Refining a minibinder against an NAD-binding protein

The target was an NAD-binding protein from Rhodobacterales, possibly a single domain of it, and the binder was a helical miniprotein of 76 residues.

Target sequence: MGATYKVVHQLAAGVHLVAAAELMALGSKAGCDPQKLFDIVSQSAGQSWMFNDRVPHILDDDYAPRSTVEIFVRDVGLVLQTGRENNMPLPLSAAAFQMLVGACGMGHGKLDDSAVVKAYEAMTGSNVVSPKES

Starting binder sequence: MIFLDFLLEYIDANEDEMNERQYKFFIPMLGQQIKELIEDIKNTDDEEEIEEYEELIEKAIEYRERLIKNLEKLLQ

Backbone model:
Amino acid sequence: MGATYKVVHQLAAGVHLVAAAELMALGSKAGCDPQKLFDIVSQSAGQSWMFNDRVPHILDDDYAPRSTVEIFVRDVGLVLQTGRENNMPLPLSAAAFQMLVGACGMGHGKLDDSAVVKAYEAMTGSNVVSPKES
Amino acid sequence: MIFLDFLLEYIDANEDEMNERQYKFFIPMLGQQIKELIEDIKNTDDEEEIEEYEELIEKAIEYRERLIKNLEKLLQ
Repeated sequence: MGATYKVVHQLAAGVHLVAAAELMALGSKAGCDPQKLFDIVSQSAGQSWMFNDRVPHILDDDYAPRSTVEIFVRDVGLVLQTGRENNMPLPLSAAAFQMLVGACGMGHGKLDDSAVVKAYEAMTGSNVVSPKES
Repeated sequence: MIFLDFLLEYIDANEDEMNERQYKFFIPMLGQQIKELIEDIKNTDDEEEIEEYEELIEKAIEYRERLIKNLEKLLQ
């Protein structure tokens, strides 16, 4: 039962993480300044703990891992398994899982979990922030 | 699967303008969708579901092969 509470919690953590990446990708495509978008959302009803903590990594182009994309693939995979075992459909978690897997398939599995944004960037060919170049 | 439909719809709308980076996302992602559909077949006895998954696999293979050929042309 204690493990079940942690798995269920990871539904929100995983979905909020992927939603944060999707939000920043959409905003960038729509012409929003990424820093200004973060400043607005982080103080608004659309914020989450994951948004507020992880989006600064994206803005800084800093994917040194604290928690990794592949950890969230595992965690959201367990969420989906728990849903199947309880005959509970989890469409938001299913979509989030696919983006996390996509980021791993590109080789970003050991990067910070905010690197899930790189799956959105590759899919569209458009970056949230300009990558740091030498 | 709803996510596969999303991928195929995006490819249909954008294929003429896709660059190398996008091909390198969609090609392996379609492969992953095929793998997951194969696993889904193993986890069901429902003949209608199996038939639906097989149709999706064939479609995903068709799209993936087309994108591979397009990427090969792009890299020439």

The site on the target comprised helical residues from F97 to M106 and from A119 to T124, plus the loop from G125 to N127. Every structure, and every verdict on whether binding rose, fell or held, was computed rather than measured. Each candidate was made from the incumbent, the best design so far, and compared with it. All replacements were in the binder.

1. The first candidate changed F to Y at position 3, Q to I at 22, F to T at 25 and E to S at 36. F3 had rested against target Q98 and M99, and F25 against A119, A122 and M123. Q22 had hydrogen-bonded to the backbone of target M123 and T124, and E36 to Q98. In this model, the replacements appeared to leave the binder far worse at binding. No reliable complex emerged, perhaps because nonpolar contacts and hydrogen bonds were disturbed together.

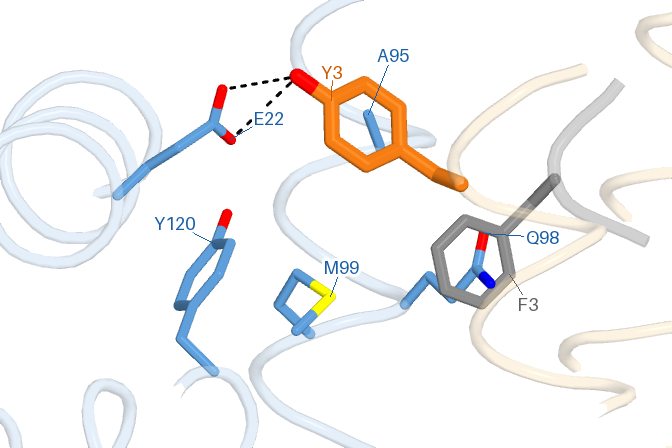
F to Y at position 3 near target Q98 and M99, with the old side chain gray, the new one orange and target residues blue. Throughout, dashed lines are the polar contacts of just the one model drawn; the discussion ignores those that don't recur across predictions.

2. Next came F to L at position 3 and Q to T at 33. F3 had touched target Q98 and M99, and Q33 had hydrogen-bonded to Q98. Judged against the incumbent, the pair conferred greatly diminished predicted binding. The binder's placement became uncertain; the smaller side chains may have fallen short of their partners.

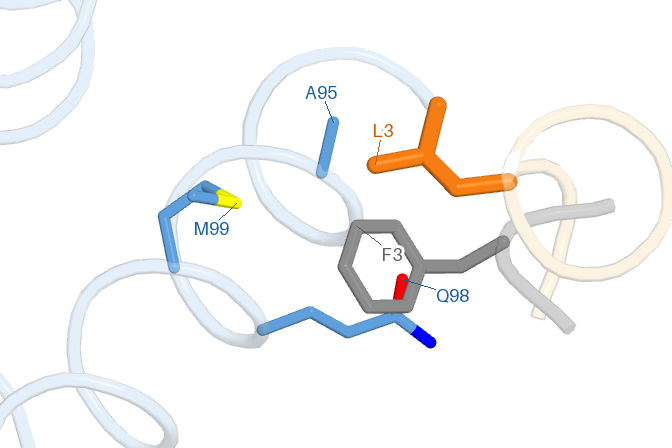
F to L at position 3, beside target A95, Q98 and M99.

3. This candidate combined M to A at position 1, F to E at 25, Q to E at 33 and E to F at 36. M1 had no lasting contact, F25 had covered target A119, A122 and M123, and Q33 and E36 had bonded to Q98. Bearing these replacements, the binder was predicted to bind much less strongly and could not be placed reliably. Burying a charge against nonpolar residues is costly, and phenylalanine cannot reproduce glutamate's hydrogen bond, so either could have contributed.

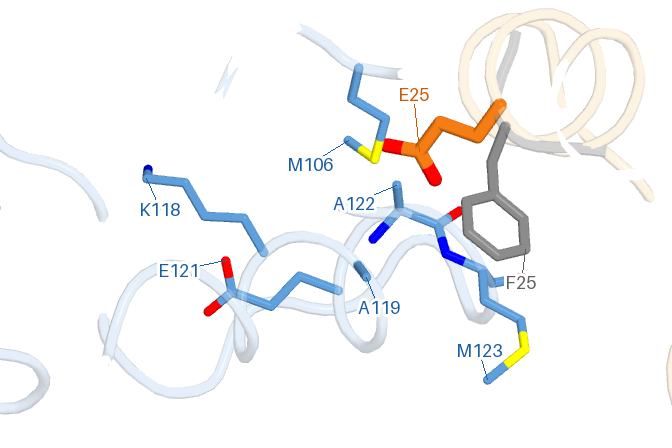
F to E at position 25, laid onto the earlier design's pose near target A119, A122 and M123.

4. R to E at position 21 was paired with E to D at 36. R21 had touched target A122 and hydrogen-bonded to N127, while E36 had bonded to Q98. With both applied, binding was expected to drop sharply. No dependable arrangement was found. Glutamate's side chain cannot donate arginine's hydrogen bonds, and aspartate may have been too short.

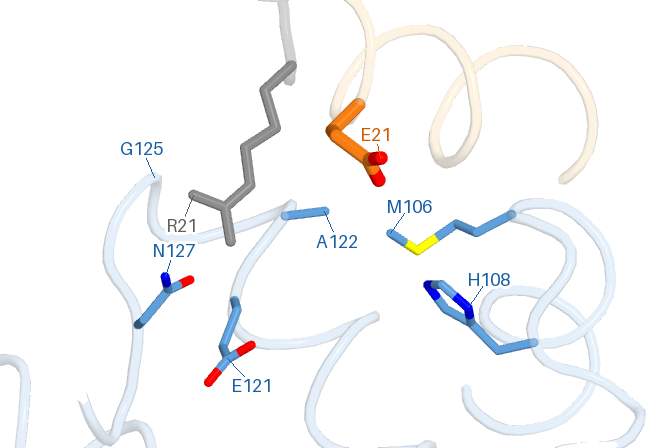
R to E at position 21, near target E121, A122 and N127.

5. The replacements were F to A at position 6 and M to L at 29. F6 had leaned on target M123, and M29 had grazed Q98 and G102. The model suggested a far weaker binder, with no clear docking position. Removing the ring plausibly exposed target M123, though branched leucine may also have fitted poorly.

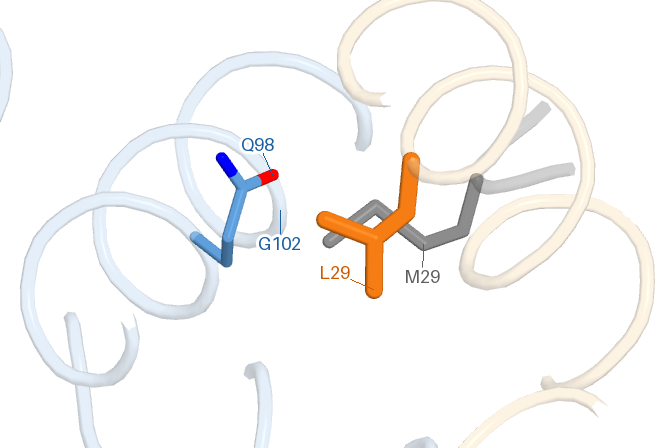
M to L at position 29, beside target Q98 and G102.

6. This candidate carried F to Y at position 6, Q to R at 22, F to K at 25 and F to L at 26. The phenylalanines had all touched target M123, and Q22 had bonded to its backbone. Relative to the incumbent, predicted binding was greatly reduced. The complex was unresolved, possibly because charged side chains had entered a largely nonpolar cluster.

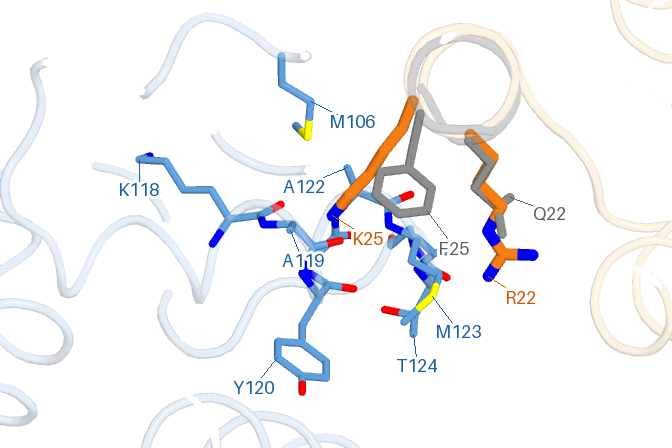
Q to R at position 22 and F to K at 25, laid onto the earlier design's pose near target A122, M123 and T124.

7. M to S at position 1 accompanied R to E at 21. M1 had no persistent partner, whereas R21 had reached target A122 and N127. So modified, the binder was predicted to bind less strongly, without a trustworthy placement. The charge reversal, shared with candidate 4, was the likelier cause, perhaps aggravated by the nearby target E121.

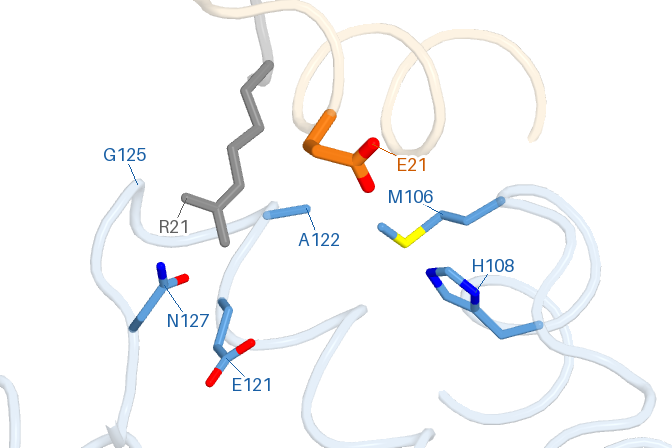
R to E at position 21, with target E121, G125 and N127.

8. The changes were F to L at position 25, F to I at 26, Q to L at 32 and Q to I at 33. The rings had met target M123, Q32 had touched V101, and Q33 had bonded to Q98. Once these were applied, expected binding went down and the docking became uncertain. Being nonpolar was apparently not enough: the new residues lacked both the rings' breadth and glutamine's hydrogen bonding.

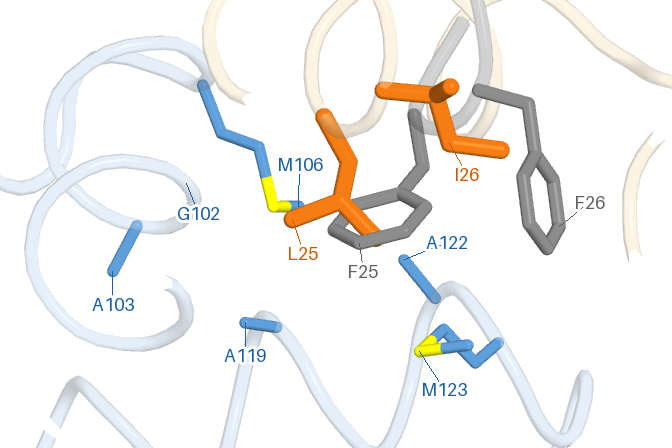
F to L at position 25 and F to I at 26, near target A119, A122 and M123.

9. This candidate had F to L at position 3, F to N at 6, F to M at 26 and Q to F at 32. F3 had contacted target Q98 and M99, F6 and F26 had contacted M123, and Q32 had met V101. In the model, binding appeared far worse, and no convincing complex formed. A new ring at 32 seemingly could not offset those removed from the target's methionines.

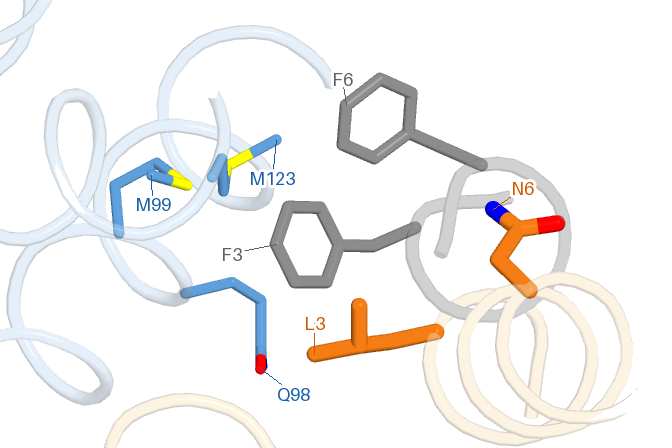
F to L at position 3 and F to N at 6, beside target Q98, M99 and M123.

10. Y to D at position 10 came with F to L at 25, F to T at 26 and E to Y at 36. Y10 had brushed target M123 and T124, both phenylalanines had pressed against M123, and E36 had bonded to Q98. Compared with the incumbent, the set conferred much poorer predicted binding. Its orientation was unsettled, possibly because the cover over target M123 had become smaller and more polar.

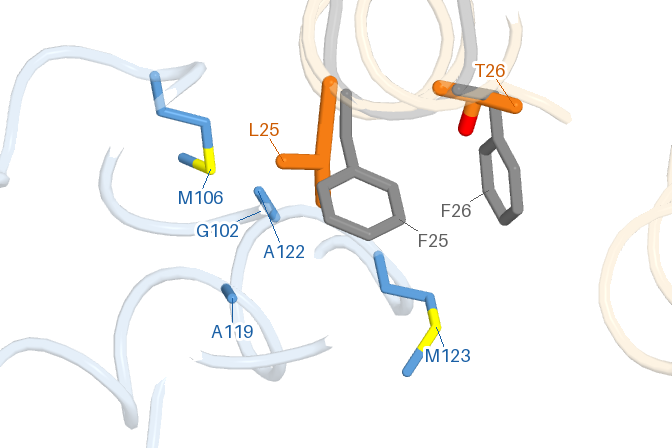
F to L at position 25 and F to T at 26, laid onto the earlier design's pose near target A122 and M123.

11. R to N at position 21 was joined by M to Q at 29. R21 had engaged target A122 and N127, and M29 had lightly touched Q98 and G102. Carrying both, the binder was predicted to bind far more weakly and had no reliable placement. Asparagine probably lacked arginine's reach, while glutamine may have been too polar for position 29.

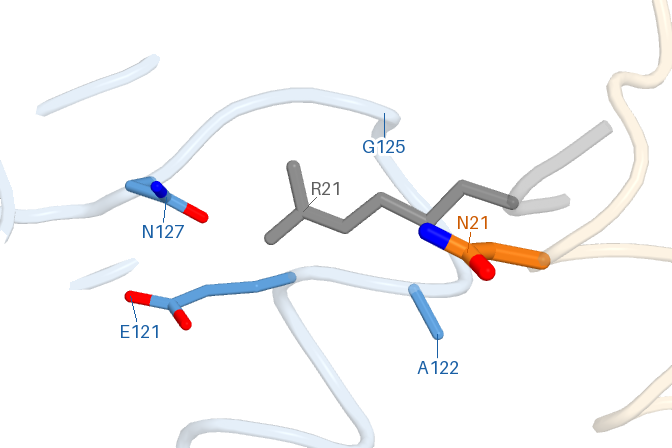
R to N at position 21, near target A122, G125 and N127.

12. This candidate changed Y to F at position 10, R to K at 21, K to G at 24 and Q to N at 32. Y10 had skimmed target M123 and T124, R21 had bonded to N127, Q32 had touched V101, and K24 had no stable contact. With these in place, binding was expected to fall. The complex was poorly defined. Lysine keeps arginine's charge but not its bonding geometry, and glycine may have loosened the binder's second helix.

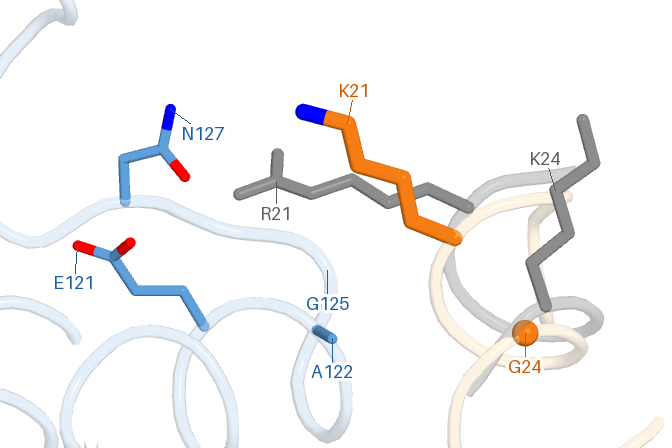
R to K at position 21 and K to G at 24, with target E121, A122 and N127.

13. M to S at position 1 was paired with Q to T at 22. M1 had no lasting partner; Q22 had bonded to the backbone of target M123 and T124 and touched T124 and G125. The modelled binder appeared about as good at binding as before, so the incumbent stayed. S1 remained uninvolved, while T22 bonded to the backbone of target A122 and touched A122 and M123. Binder Y10 gained a bond to the M123 backbone, and binder F25 exchanged contact with A122 for G102. These gains and losses probably balanced.

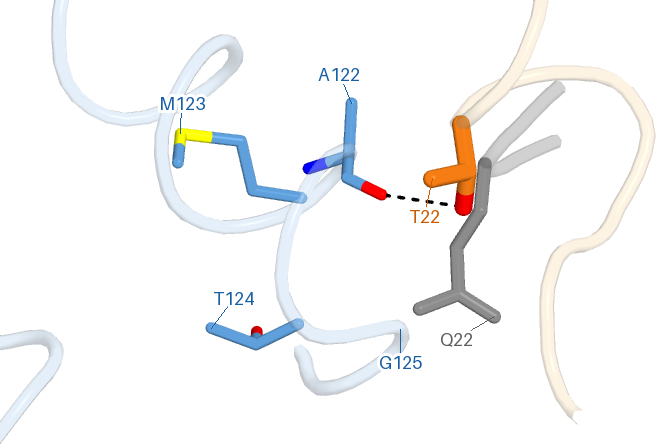
Q to T at position 22, beside target A122, M123, T124 and G125.

14. The replacements were F to Y at position 3, Y to R at 10, R to G at 21 and F to L at 25. F3 had met target Q98 and M99, Y10 and F25 had met M123, Y10 only faintly, and R21 had bonded to N127. Against the incumbent, predicted binding was greatly diminished. No credible docking remained, perhaps because both ends of the interface were disturbed.

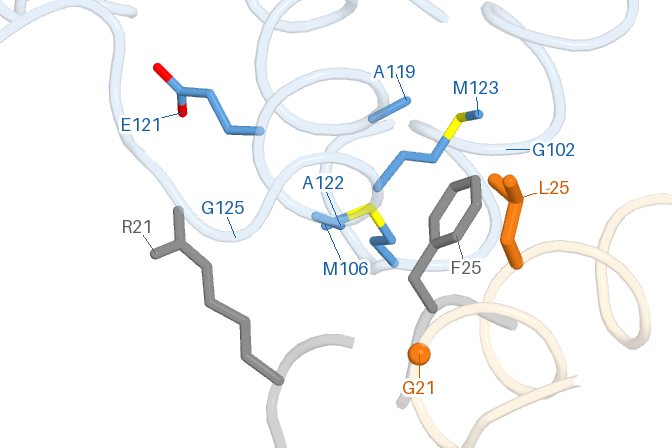
F to L at position 25 and R to G at 21, near target A119, A122 and M123.

15. E to D at position 17 came with P to M at 28. Neither old residue had held a steady contact with the target. Bearing the pair, the binder was predicted to bind much more strongly, and it became the incumbent. D17 remained uninvolved, but M28 lay against target G102 and G105. Glycines leave open surface that a flexible nonpolar side chain can cover, and removing proline may have steadied the binder's second helix. Position 28 was thus the likelier source of the gain, though it was not tested alone.

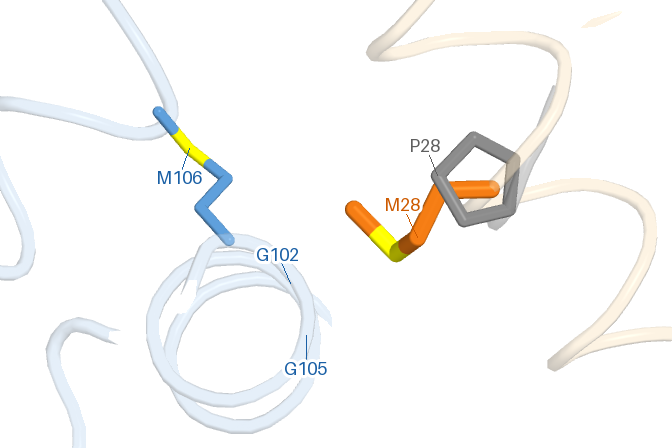
P to M at position 28, beside target G102, G105 and M106.

16. This candidate had F to V at position 6 and M to R at 28. F6 had touched target M123, and M28 had covered G102 and G105. When both were applied, expected binding went down. V6 lost steady contact with the target. R28 touched G105 and bonded to its backbone but left G102, while binder Q32 gained hydrogen bonds to target Q98. The new polar contacts apparently did not repay the lost nonpolar ones.

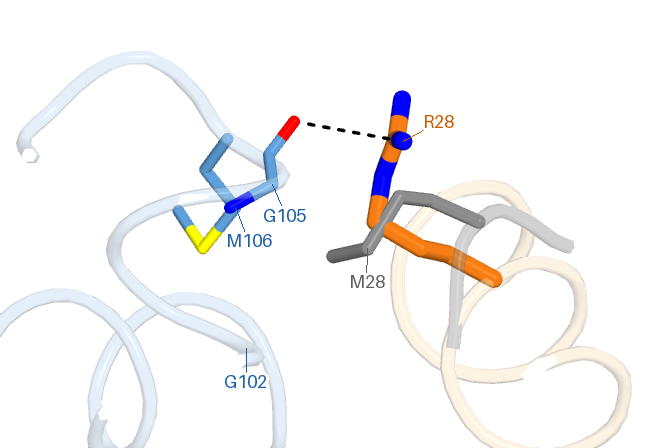
M to R at position 28, near target G102, G105 and M106.

17. The changes were E to Q at position 9, M to F at 18, Q to V at 32 and K to E at 73. Only Q32 had a steady partner, target V101. In this model, the set appeared to improve binding, and all four replacements passed into the new incumbent. V32 still touched V101, and the others made no steady target contact. Valine may have suited that nonpolar neighbor better, but the unchanged contacts did not explain the gain.

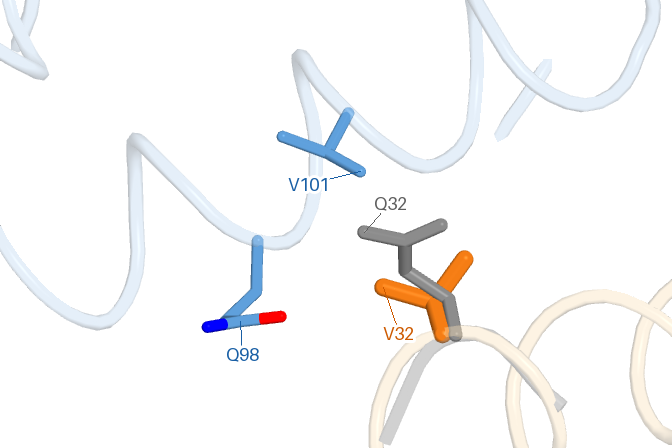
Q to V at position 32, beside target Q98 and V101.

18. F to H at position 6 came with Q to K at 22, M to T at 28 and V to T at 32. F6 had touched target M123, Q22 had bonded to the M123 and T124 backbone, M28 had covered G102 and G105, and V32 had met V101. Judged against the incumbent, these conferred far weaker predicted binding. The placement was unreliable, plausibly because several nonpolar contacts had turned polar at once.

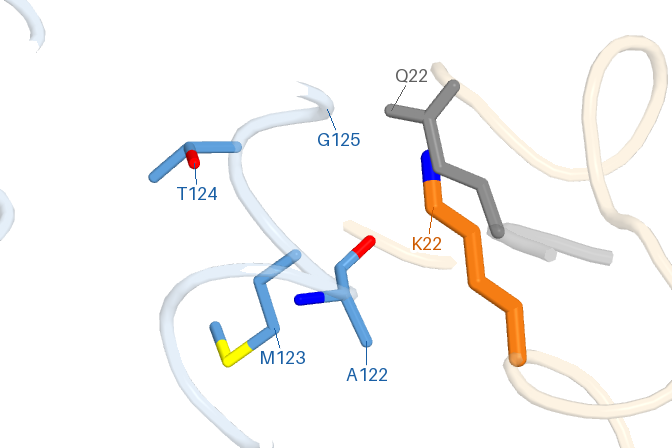
Q to K at position 22, near target M123, T124 and G125.

19. This candidate combined F to Y at position 3, Y to F at 10, F to T at 26 and Q to L at 33. F3 had touched target Q98 and M99, F26 and more faintly Y10 had touched M123, and Q33 had bonded to Q98. So altered, the binder was predicted to bind much less strongly and found no well-defined position. Losing the ring at 26 and the hydrogen bond at 33 could both have mattered.

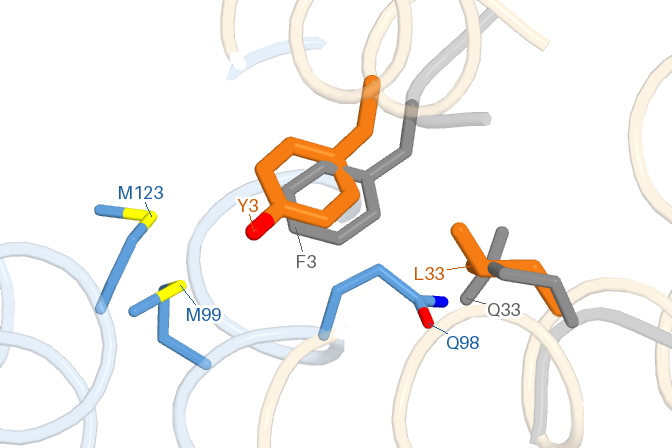
F to Y at position 3 and Q to L at 33, with target Q98, M99 and M123.

The best design overall was candidate 17, with a confidently modelled interface and far better predicted binding than the start. It carried E to D at position 17 and P to M at 28 from candidate 15, plus E to Q at 9, M to F at 18, Q to V at 32 and K to E at 73.

Final binder sequence: MIFLDFLLQYIDANEDDFNERQYKFFIMMLGVQIKELIEDIKNTDDEEEIEEYEELIEKAIEYRERLIKNLEELLQ

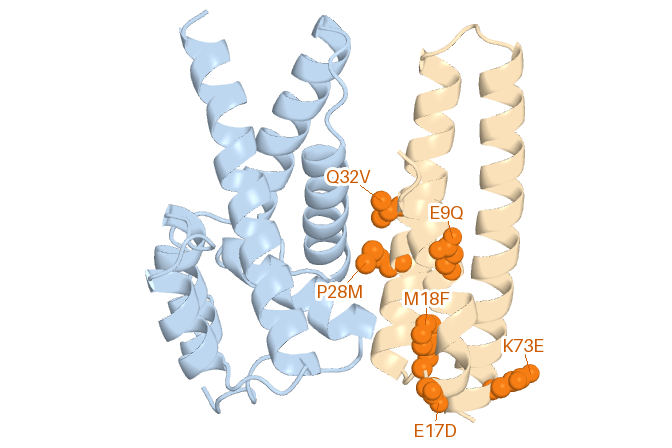
The final complex, with the target pale blue, the binder pale orange and side chains that differ from the start as orange spheres.

For this target, the predictions favored a nonpolar center. Binder F6, F25 and F26 surrounded target M123, with F25 also reaching M106, A119 and A122, and binder F3 rested against Q98 and M99. Flexible nonpolar side chains suited the glycine-bearing target helix, with binder M28 over G102 and G105 and M29 against Q98 and G102. Small, nonpolar V32 met target V101.

Around that center, the predictions favored hydrogen bonding: long binder R21 to target N127 and the G125 backbone, and binder Q33 and E36 to target Q98. Binder position 22 suited a neutral polar residue able to bond to the target backbone, either glutamine or, with comparable predicted binding, threonine. The predictions disfavored shrinking the phenylalanines or making them more polar, placing charges in the nonpolar center, and shortening or reversing the charge of R21. Because replacements always came in groups, these preferences remained inferences rather than effects isolated at single positions.